Interviewer: The target is the death domain-containing protein from Amphimedon queenslandica.

Target sequence: AETSESPPSKRSRTVQPTGLLDTSNLIDVLDVLGKHGYSGVSYYKLGLRLGLHSGTLDVIEKDNKGDTNSCLRKCLTAWLEQRDSVMRRGRPTYDTLIQALRDEGENAVADGIERDINSKE

Starting binder: NEEKELENKLFIKYSRKFFDKNYEKVFKEFKKEYGADDEEIEDMAHLYLFNAFEEKFPKILKEVKAQ

Modelled complex:
């Protein structure tokens, strides 16, 4: 009997969606980004990389033009709500965020967040 | 920092033009080529266009600054 592949009761052998974030985590995500110097100016490009569609980002930009902090907040909210293609591009986790930041060249920000997340273990 | 803000403003402006110009064509081509539902085709099209635009943006930026 080959039942070892994914028994639902085996927690140590089952991959759980640990670190999955939702909108209740928005404040923590914003805090850790700000702590490590992420300005939010490039929120639009970040949103595209995280799986948000240009239409969603265009509405955010139009509604919050000139307020970078509001644009970043709305962008991350949409990401945490799993809008558009977010689930196809990568679940909302700190690992996904860290990788997206590295892909944009924000390595210092990514390193800082990674260090903070690991130290809270 | 004013230079990063200008670059971002130009990125948004030109990415919007790029998507507006190319999205419907790319969607139709992918839909014809792949047997996926519209949501999956939409994601594929957005990913393709994002990667294509990101590759083109440095040249666009250089041309805009030369004017």
């Amino acid at each position: 009997a080959e039942t070892s592949e994914s028994p639902p009761s085996k927690r140590s052998r089952t991959v759980q969606p640990t670190g999955l974030l939702d909108t209740s985590n928005l404040i923590d995500v914003l805090d850790v980004l700000g702590k490590h110097g992420y300005s939010g100016v490039s929120y639009y490009k970040l949103g595209l990389r995280l799986g948000l569609h240009s239409g969603t980002l265009d509405v955010i930009e139009k509604d919050n033009k000139g307020d970078t902090n509001s644009c970043l907040r709305k962008c991350l909210t949409a990401w945490l709500e799993q809008r558009d293609s977010v689930m196809r591009r990568g679940r909302p986790t700190y690992d996904t965020l860290i990788q997206a930041l590295r892909d944009e060249g924000e390595n210092a920000v990514a390193d800082g967040i990674e260090r903070d997340i690991n130290s809270k273990e | 920092n004013e230079e990063k803000e200008l670059e971002n403003k130009l990125f948004i402006k030109y990415s919007r033009k790029f998507f507006d110009k190319n999205y419907e064509k790319v969607f139709k081509e992918f839909k014809k080529e792949y047997g996926a539902d519209d949501e999956e085709i939409e994601d594929m099209a957005h990913l393709y266009l994002f990667n294509a635009f990101e590759e083109k943006f440095p040249k666009i930026l250089k041309e805009v600054k030369a004017q």

Designer: Every structure and binding change here is a computed prediction, not a measurement.

Interviewer: Do R16K and E54L strengthen the binder's hold?

Designer: Yes, predicted binding is far stronger, and this variant becomes the parent. On the first helix, K16 keeps arginine's salt bridge to target D58 but loses the one to E61. On the second, L54 gives up glutamate's salt bridges to target K45 and R49 and only grazes them. These losses don't explain the gain.

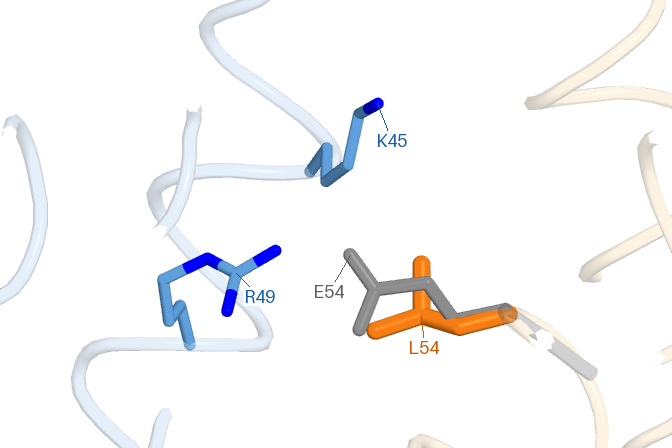
E54L beside target K45 and R49, with the old side chain gray, the new one orange and target residues blue. The close-ups each come from a single predicted structure, whose polar contacts are dashed; a bond that most other predictions lack is treated as absent in the text.

Interviewer: Do E40Y and H46Y impair binding?

Designer: Yes, severely in the model, so the parent stays. Y40 leans on target R88, which glutamate only brushed, and Y46 keeps contact with target H53 while adding a hydrogen bond to S54. Added contact doesn't guarantee improvement.

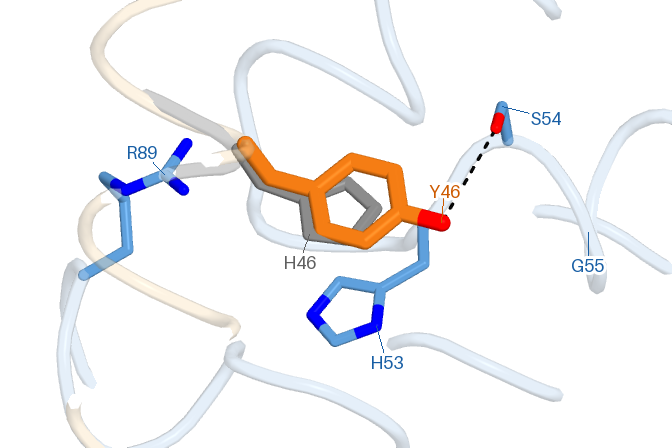
H46Y with target H53, S54, G55 and R89.

Interviewer: How do S15H and H46E affect the favourability of binding?

Designer: It is predicted to rise, making this the new parent. Serine hardly reached target Y44 and L48, whereas H15 rests against both and hydrogen-bonds to Y44. E46 stays against target H53 and adds a hydrogen bond to the backbone of S54. Either swap could be responsible.

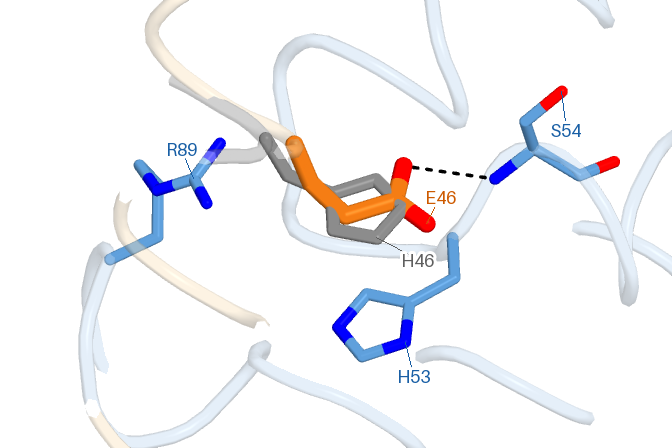
H46E with target H53, S54 and R89.

Interviewer: Do N8I and E46D tighten binding?

Designer: No, modelled binding is much weaker. Isoleucine cannot make asparagine's hydrogen bond to the backbone of target V41, and D46, a carbon shorter than glutamate, may fall short of target H53 and S54. Neither new residue holds a steady contact.

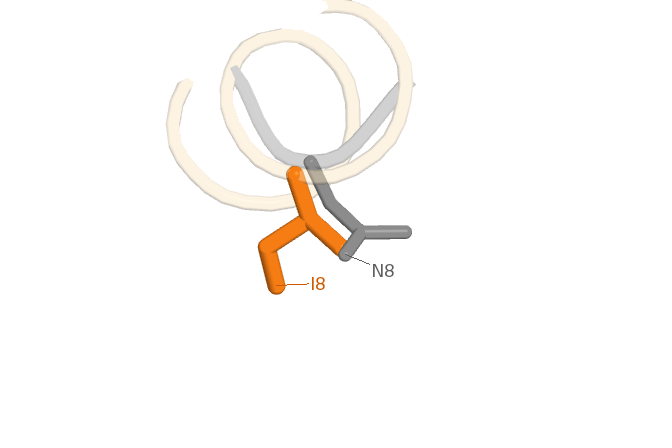
N8I, with the old binder laid onto the new pose and no target residue close enough to draw.

Interviewer: Is binding harmed by F11M and H15I?

Designer: Yes, the predicted loss is large. The parent's F11 lies against target Y44 and K45, and its H15 against Y44 and L48. Removing both rings may undo that fit, but the variant's placement is too uncertain to describe new contacts.

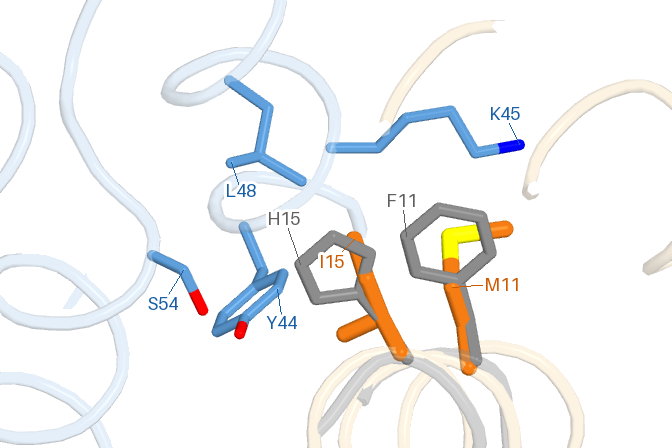
H15I and F11M laid onto the parent's pose, with target Y44, K45, L48 and S54.

Interviewer: What do E40D and F50Q do to favourability?

Designer: It falls sharply in the prediction. D40 gains a salt bridge to target R88. F50 covered target K45, L48 and R49; of these, Q50 keeps only L48, while hydrogen-bonding to target R89 and the L52 backbone. Burying a polar amide may cost more than those bonds repay.

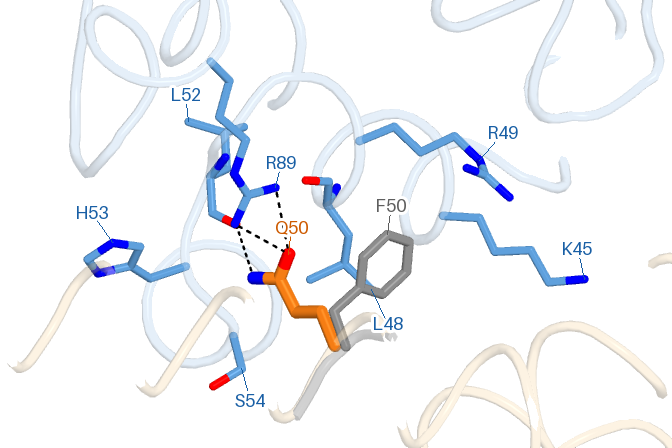
F50Q among target K45, L48, R49, L52, H53, S54 and R89.

Interviewer: Do E39I and L47F strengthen the hold?

Designer: No, it is predicted to weaken. I39 loses glutamate's faint contact with target R88, and F47 meets target R89 as leucine did. Binder F50 also loses touch with target K45, perhaps because the bulkier ring shifts the fit.

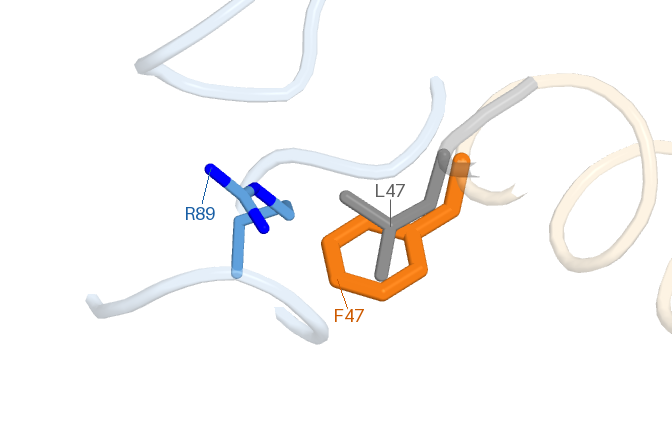
L47F beside target R89.

Interviewer: Do E42D and L47E impair binding?

Designer: Yes, in the model. The shorter D42 keeps the hydrogen bond to target H53 but no longer nestles against it. E47 still touches target R89, without forming a salt bridge despite their opposite charges, and binder D43 loses its own bridge to that arginine.

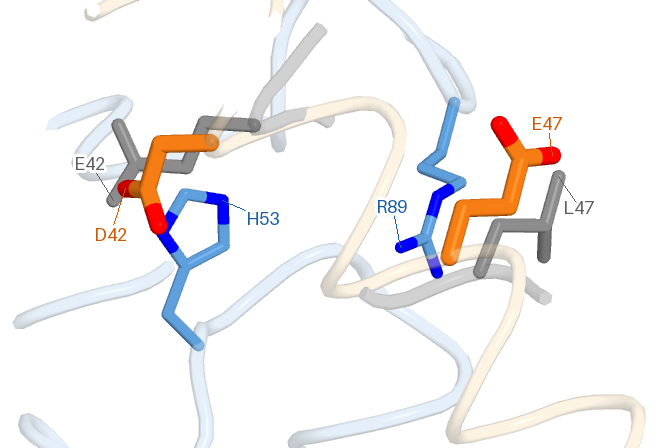
E42D and L47E with target H53 and R89.

Interviewer: How does favourability respond to K16R and F50W?

Designer: The computed value drops steeply. The restored arginine pairs with target D58 just as lysine did. W50 keeps target K45 and L48 but loses R49, so the larger ring may fit poorly, though its effect isn't isolated.

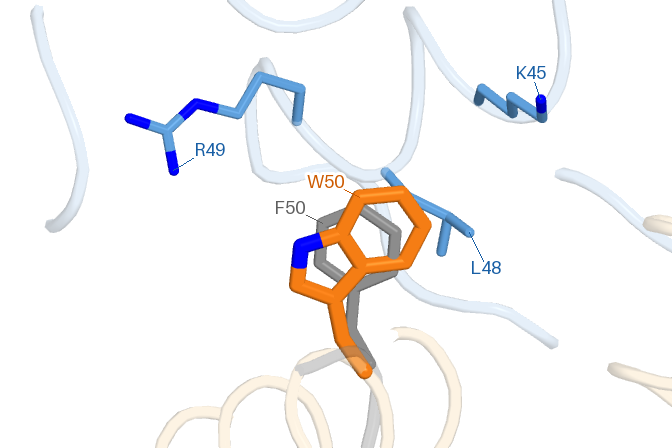
F50W with target K45, L48 and R49.

Interviewer: Does the binder grip better with F11M and I12L?

Designer: No, it is expected to bind far more weakly. In the parent, F11 and I12 both touch target Y44, with I12 also reaching E61. The variant has no reliable placement. Both F11M variants share that problem, which casts suspicion on methionine without proving it responsible.

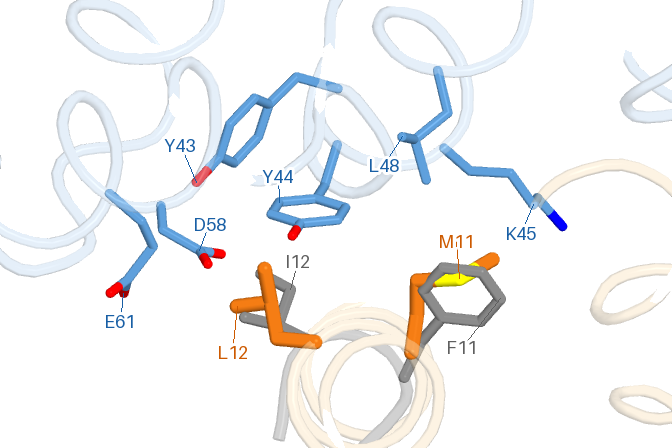
I12L and F11M with target Y43, Y44, K45, L48, D58 and E61.

Interviewer: Do K4M and F11L hurt binding?

Designer: Yes, heavily, by prediction. M4 settles against target V41, which lysine only skimmed, and L11 retains phenylalanine's partners, target Y44 and K45. The contacts don't explain the drop, though a flat ring may suit that surface better than a branched chain.

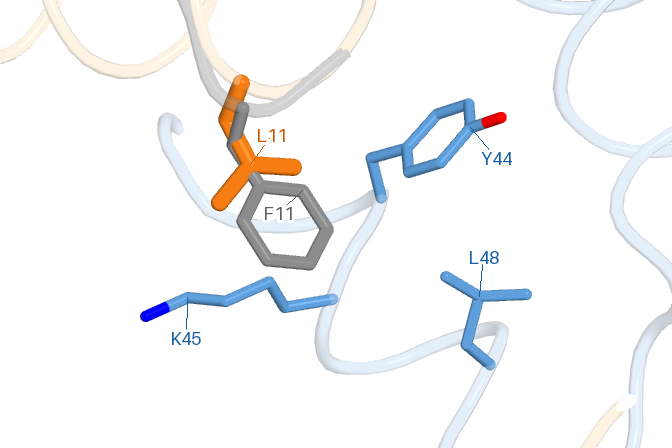
F11L with target Y44, K45 and L48.

Interviewer: How is favourability affected by E39D and E42S?

Designer: It goes down in the model. D39 stays at the fringe of target R88, like glutamate. S42 loses the hydrogen bond and close contact with target H53, suggesting that this position needs a longer reach.

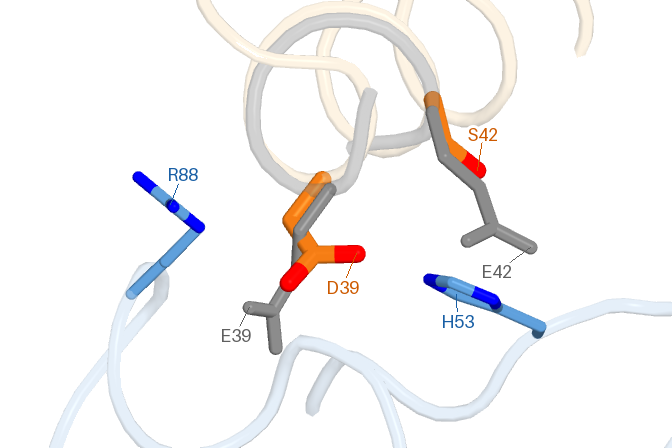
E42S and E39D with target H53 and R88.

Interviewer: Do E46F and F50W strengthen binding?

Designer: No, predicted binding is far weaker. Phenylalanine cannot reproduce E46's hydrogen bond to the target S54 backbone, and tryptophan adds bulk where F50 met target K45, L48 and R49. Crowding is plausible, but the model cannot place this variant with confidence.

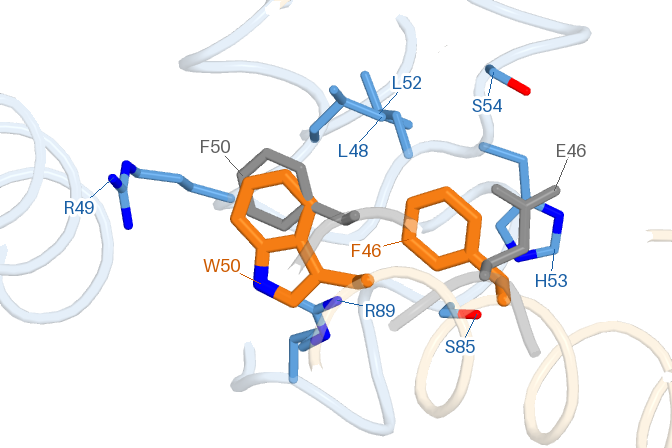
E46F and F50W with target L48, R49, L52, H53, S54, S85 and R89.

Interviewer: Do I12S and H15F impair it?

Designer: Yes, greatly, the model says. S12 still touches target Y44 and now hydrogen-bonds to E61, but offers less nonpolar surface. F15 contacts target Y44, L48 and S54, yet lacks histidine's hydrogen bond to Y44. Either loss could matter.

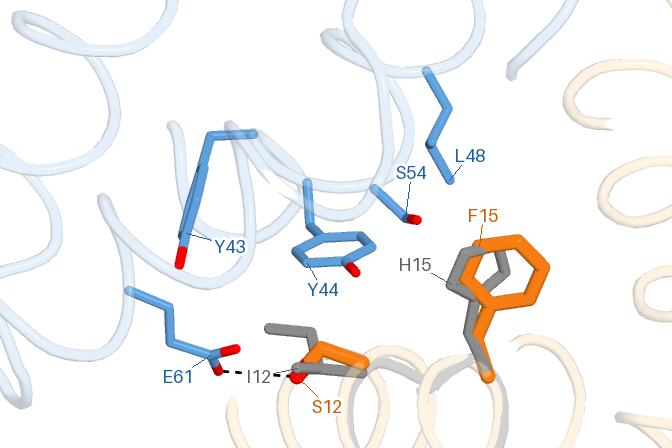
H15F and I12S with target Y43, Y44, L48, S54 and E61.

Interviewer: What happens to favourability with F19Y and L47I?

Designer: It is predicted to decline. Y19 rests on target S54 and I47 on target R89, just as their predecessors did, so the contacts offer no clear cause.

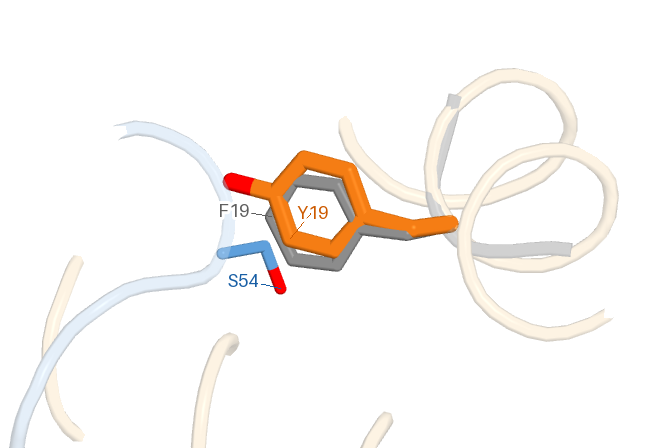
F19Y beside target S54.

Interviewer: Do F11W and E46M improve the hold?

Designer: No, modelled binding weakens greatly. W11 adds target L48 to phenylalanine's contacts, but binder H15 loses target Y44, possibly displaced by the larger ring. M46 touches target H53 and S54 without glutamate's backbone hydrogen bond.

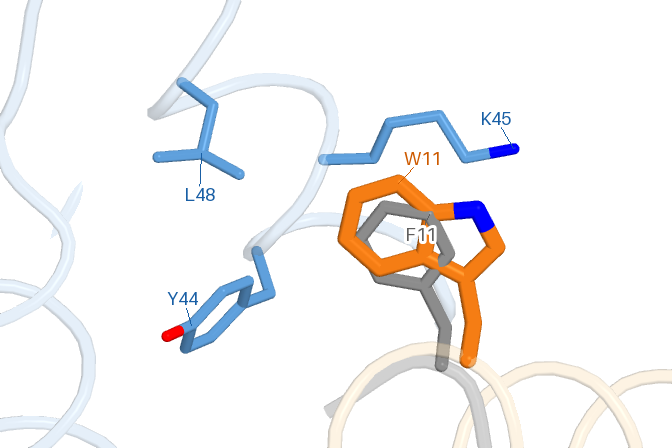
F11W with target Y44, K45 and L48.

Interviewer: Do E24K and E63K impair binding?

Designer: No, predicted binding is about the same, and the parent stays. Neither position steadily contacts the target before or after, which probably explains why reversing their charges matters so little.

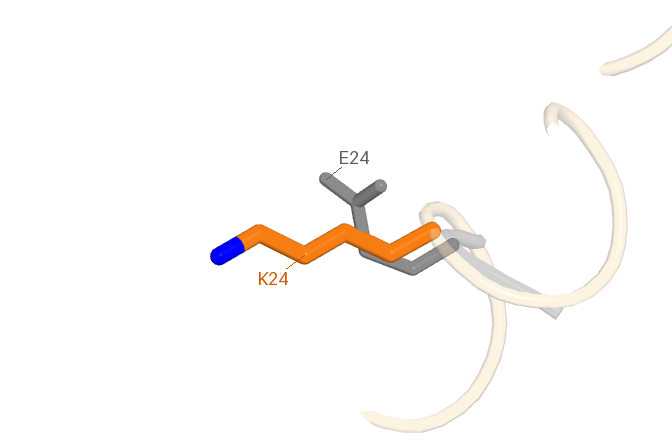
E24K, with no target residue close enough to draw.

Interviewer: How do L47P and F50A affect favourability?

Designer: It is roughly unchanged in the prediction, so the parent stays. P47 keeps target R89 and adds S85, while A50 retains only target L48. Elsewhere, binder E7 gains a salt bridge to target K45, and binder D43 a backbone hydrogen bond to target S85. These may compensate for the lost ring. Proline usually disrupts helices, so I would not assume it works alone.

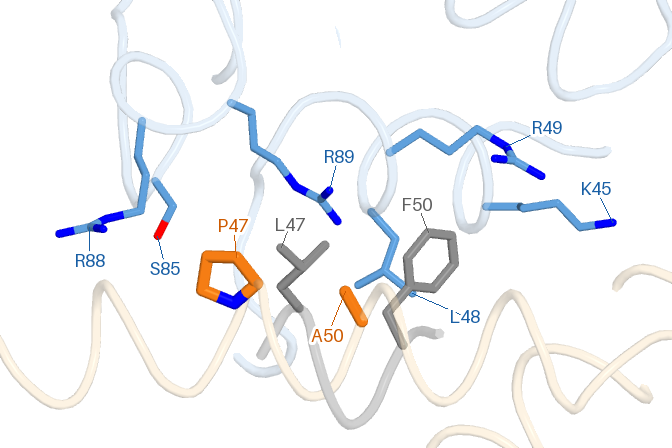
F50A and L47P with target K45, L48, R49, S85, R88 and R89.

Interviewer: Which design comes out best overall?

Designer: The parent carrying R16K, E54L, S15H and H46E. It is predicted to bind far better than the start, with a confidently modelled interface.

Final binder: NEEKELENKLFIKYHKKFFDKNYEKVFKEFKKEYGADDEEIEDMAELYLFNAFLEKFPKILKEVKAQ

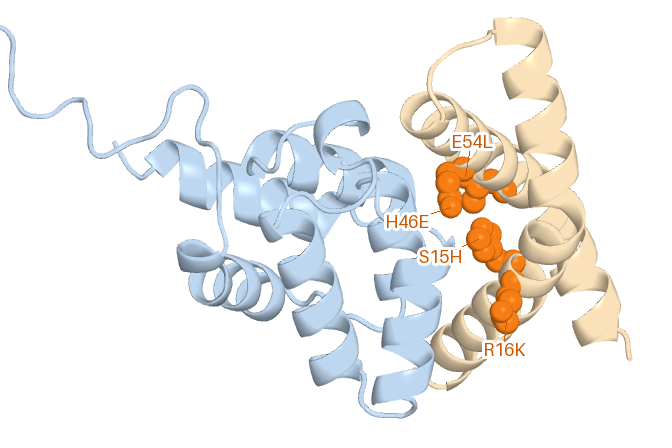
The final complex, target pale blue and binder pale orange, with side chains that differ from the start as orange spheres.

Interviewer: What does this target want from a binder?

Designer: On the binder's first helix, the predictions favor F11, I12 and H15 around target Y44: a modest aromatic ring, a branched nonpolar chain and a ring that can hydrogen-bond. Beside them, N8 bonds to the target V41 backbone and K16 pairs with target D58.

On the second helix, they favor glutamates at 42 and 46, long enough to reach target H53, with E46 also bonding to the target S54 backbone. Binder D43 engages target S85, R88 and R89, though it is never swapped. L47 against target R89 and F50 across target K45, L48 and R49 serve well, although proline and alanine together are tolerated there. Leucine at 54 is favored, at least alongside K16.

The predictions discourage shortening those glutamates, replacing F11 or H15, putting bulky or nonpolar residues at 46, and using tryptophan or glutamine at 50. Because every variant pairs its swaps, these preferences remain inferences.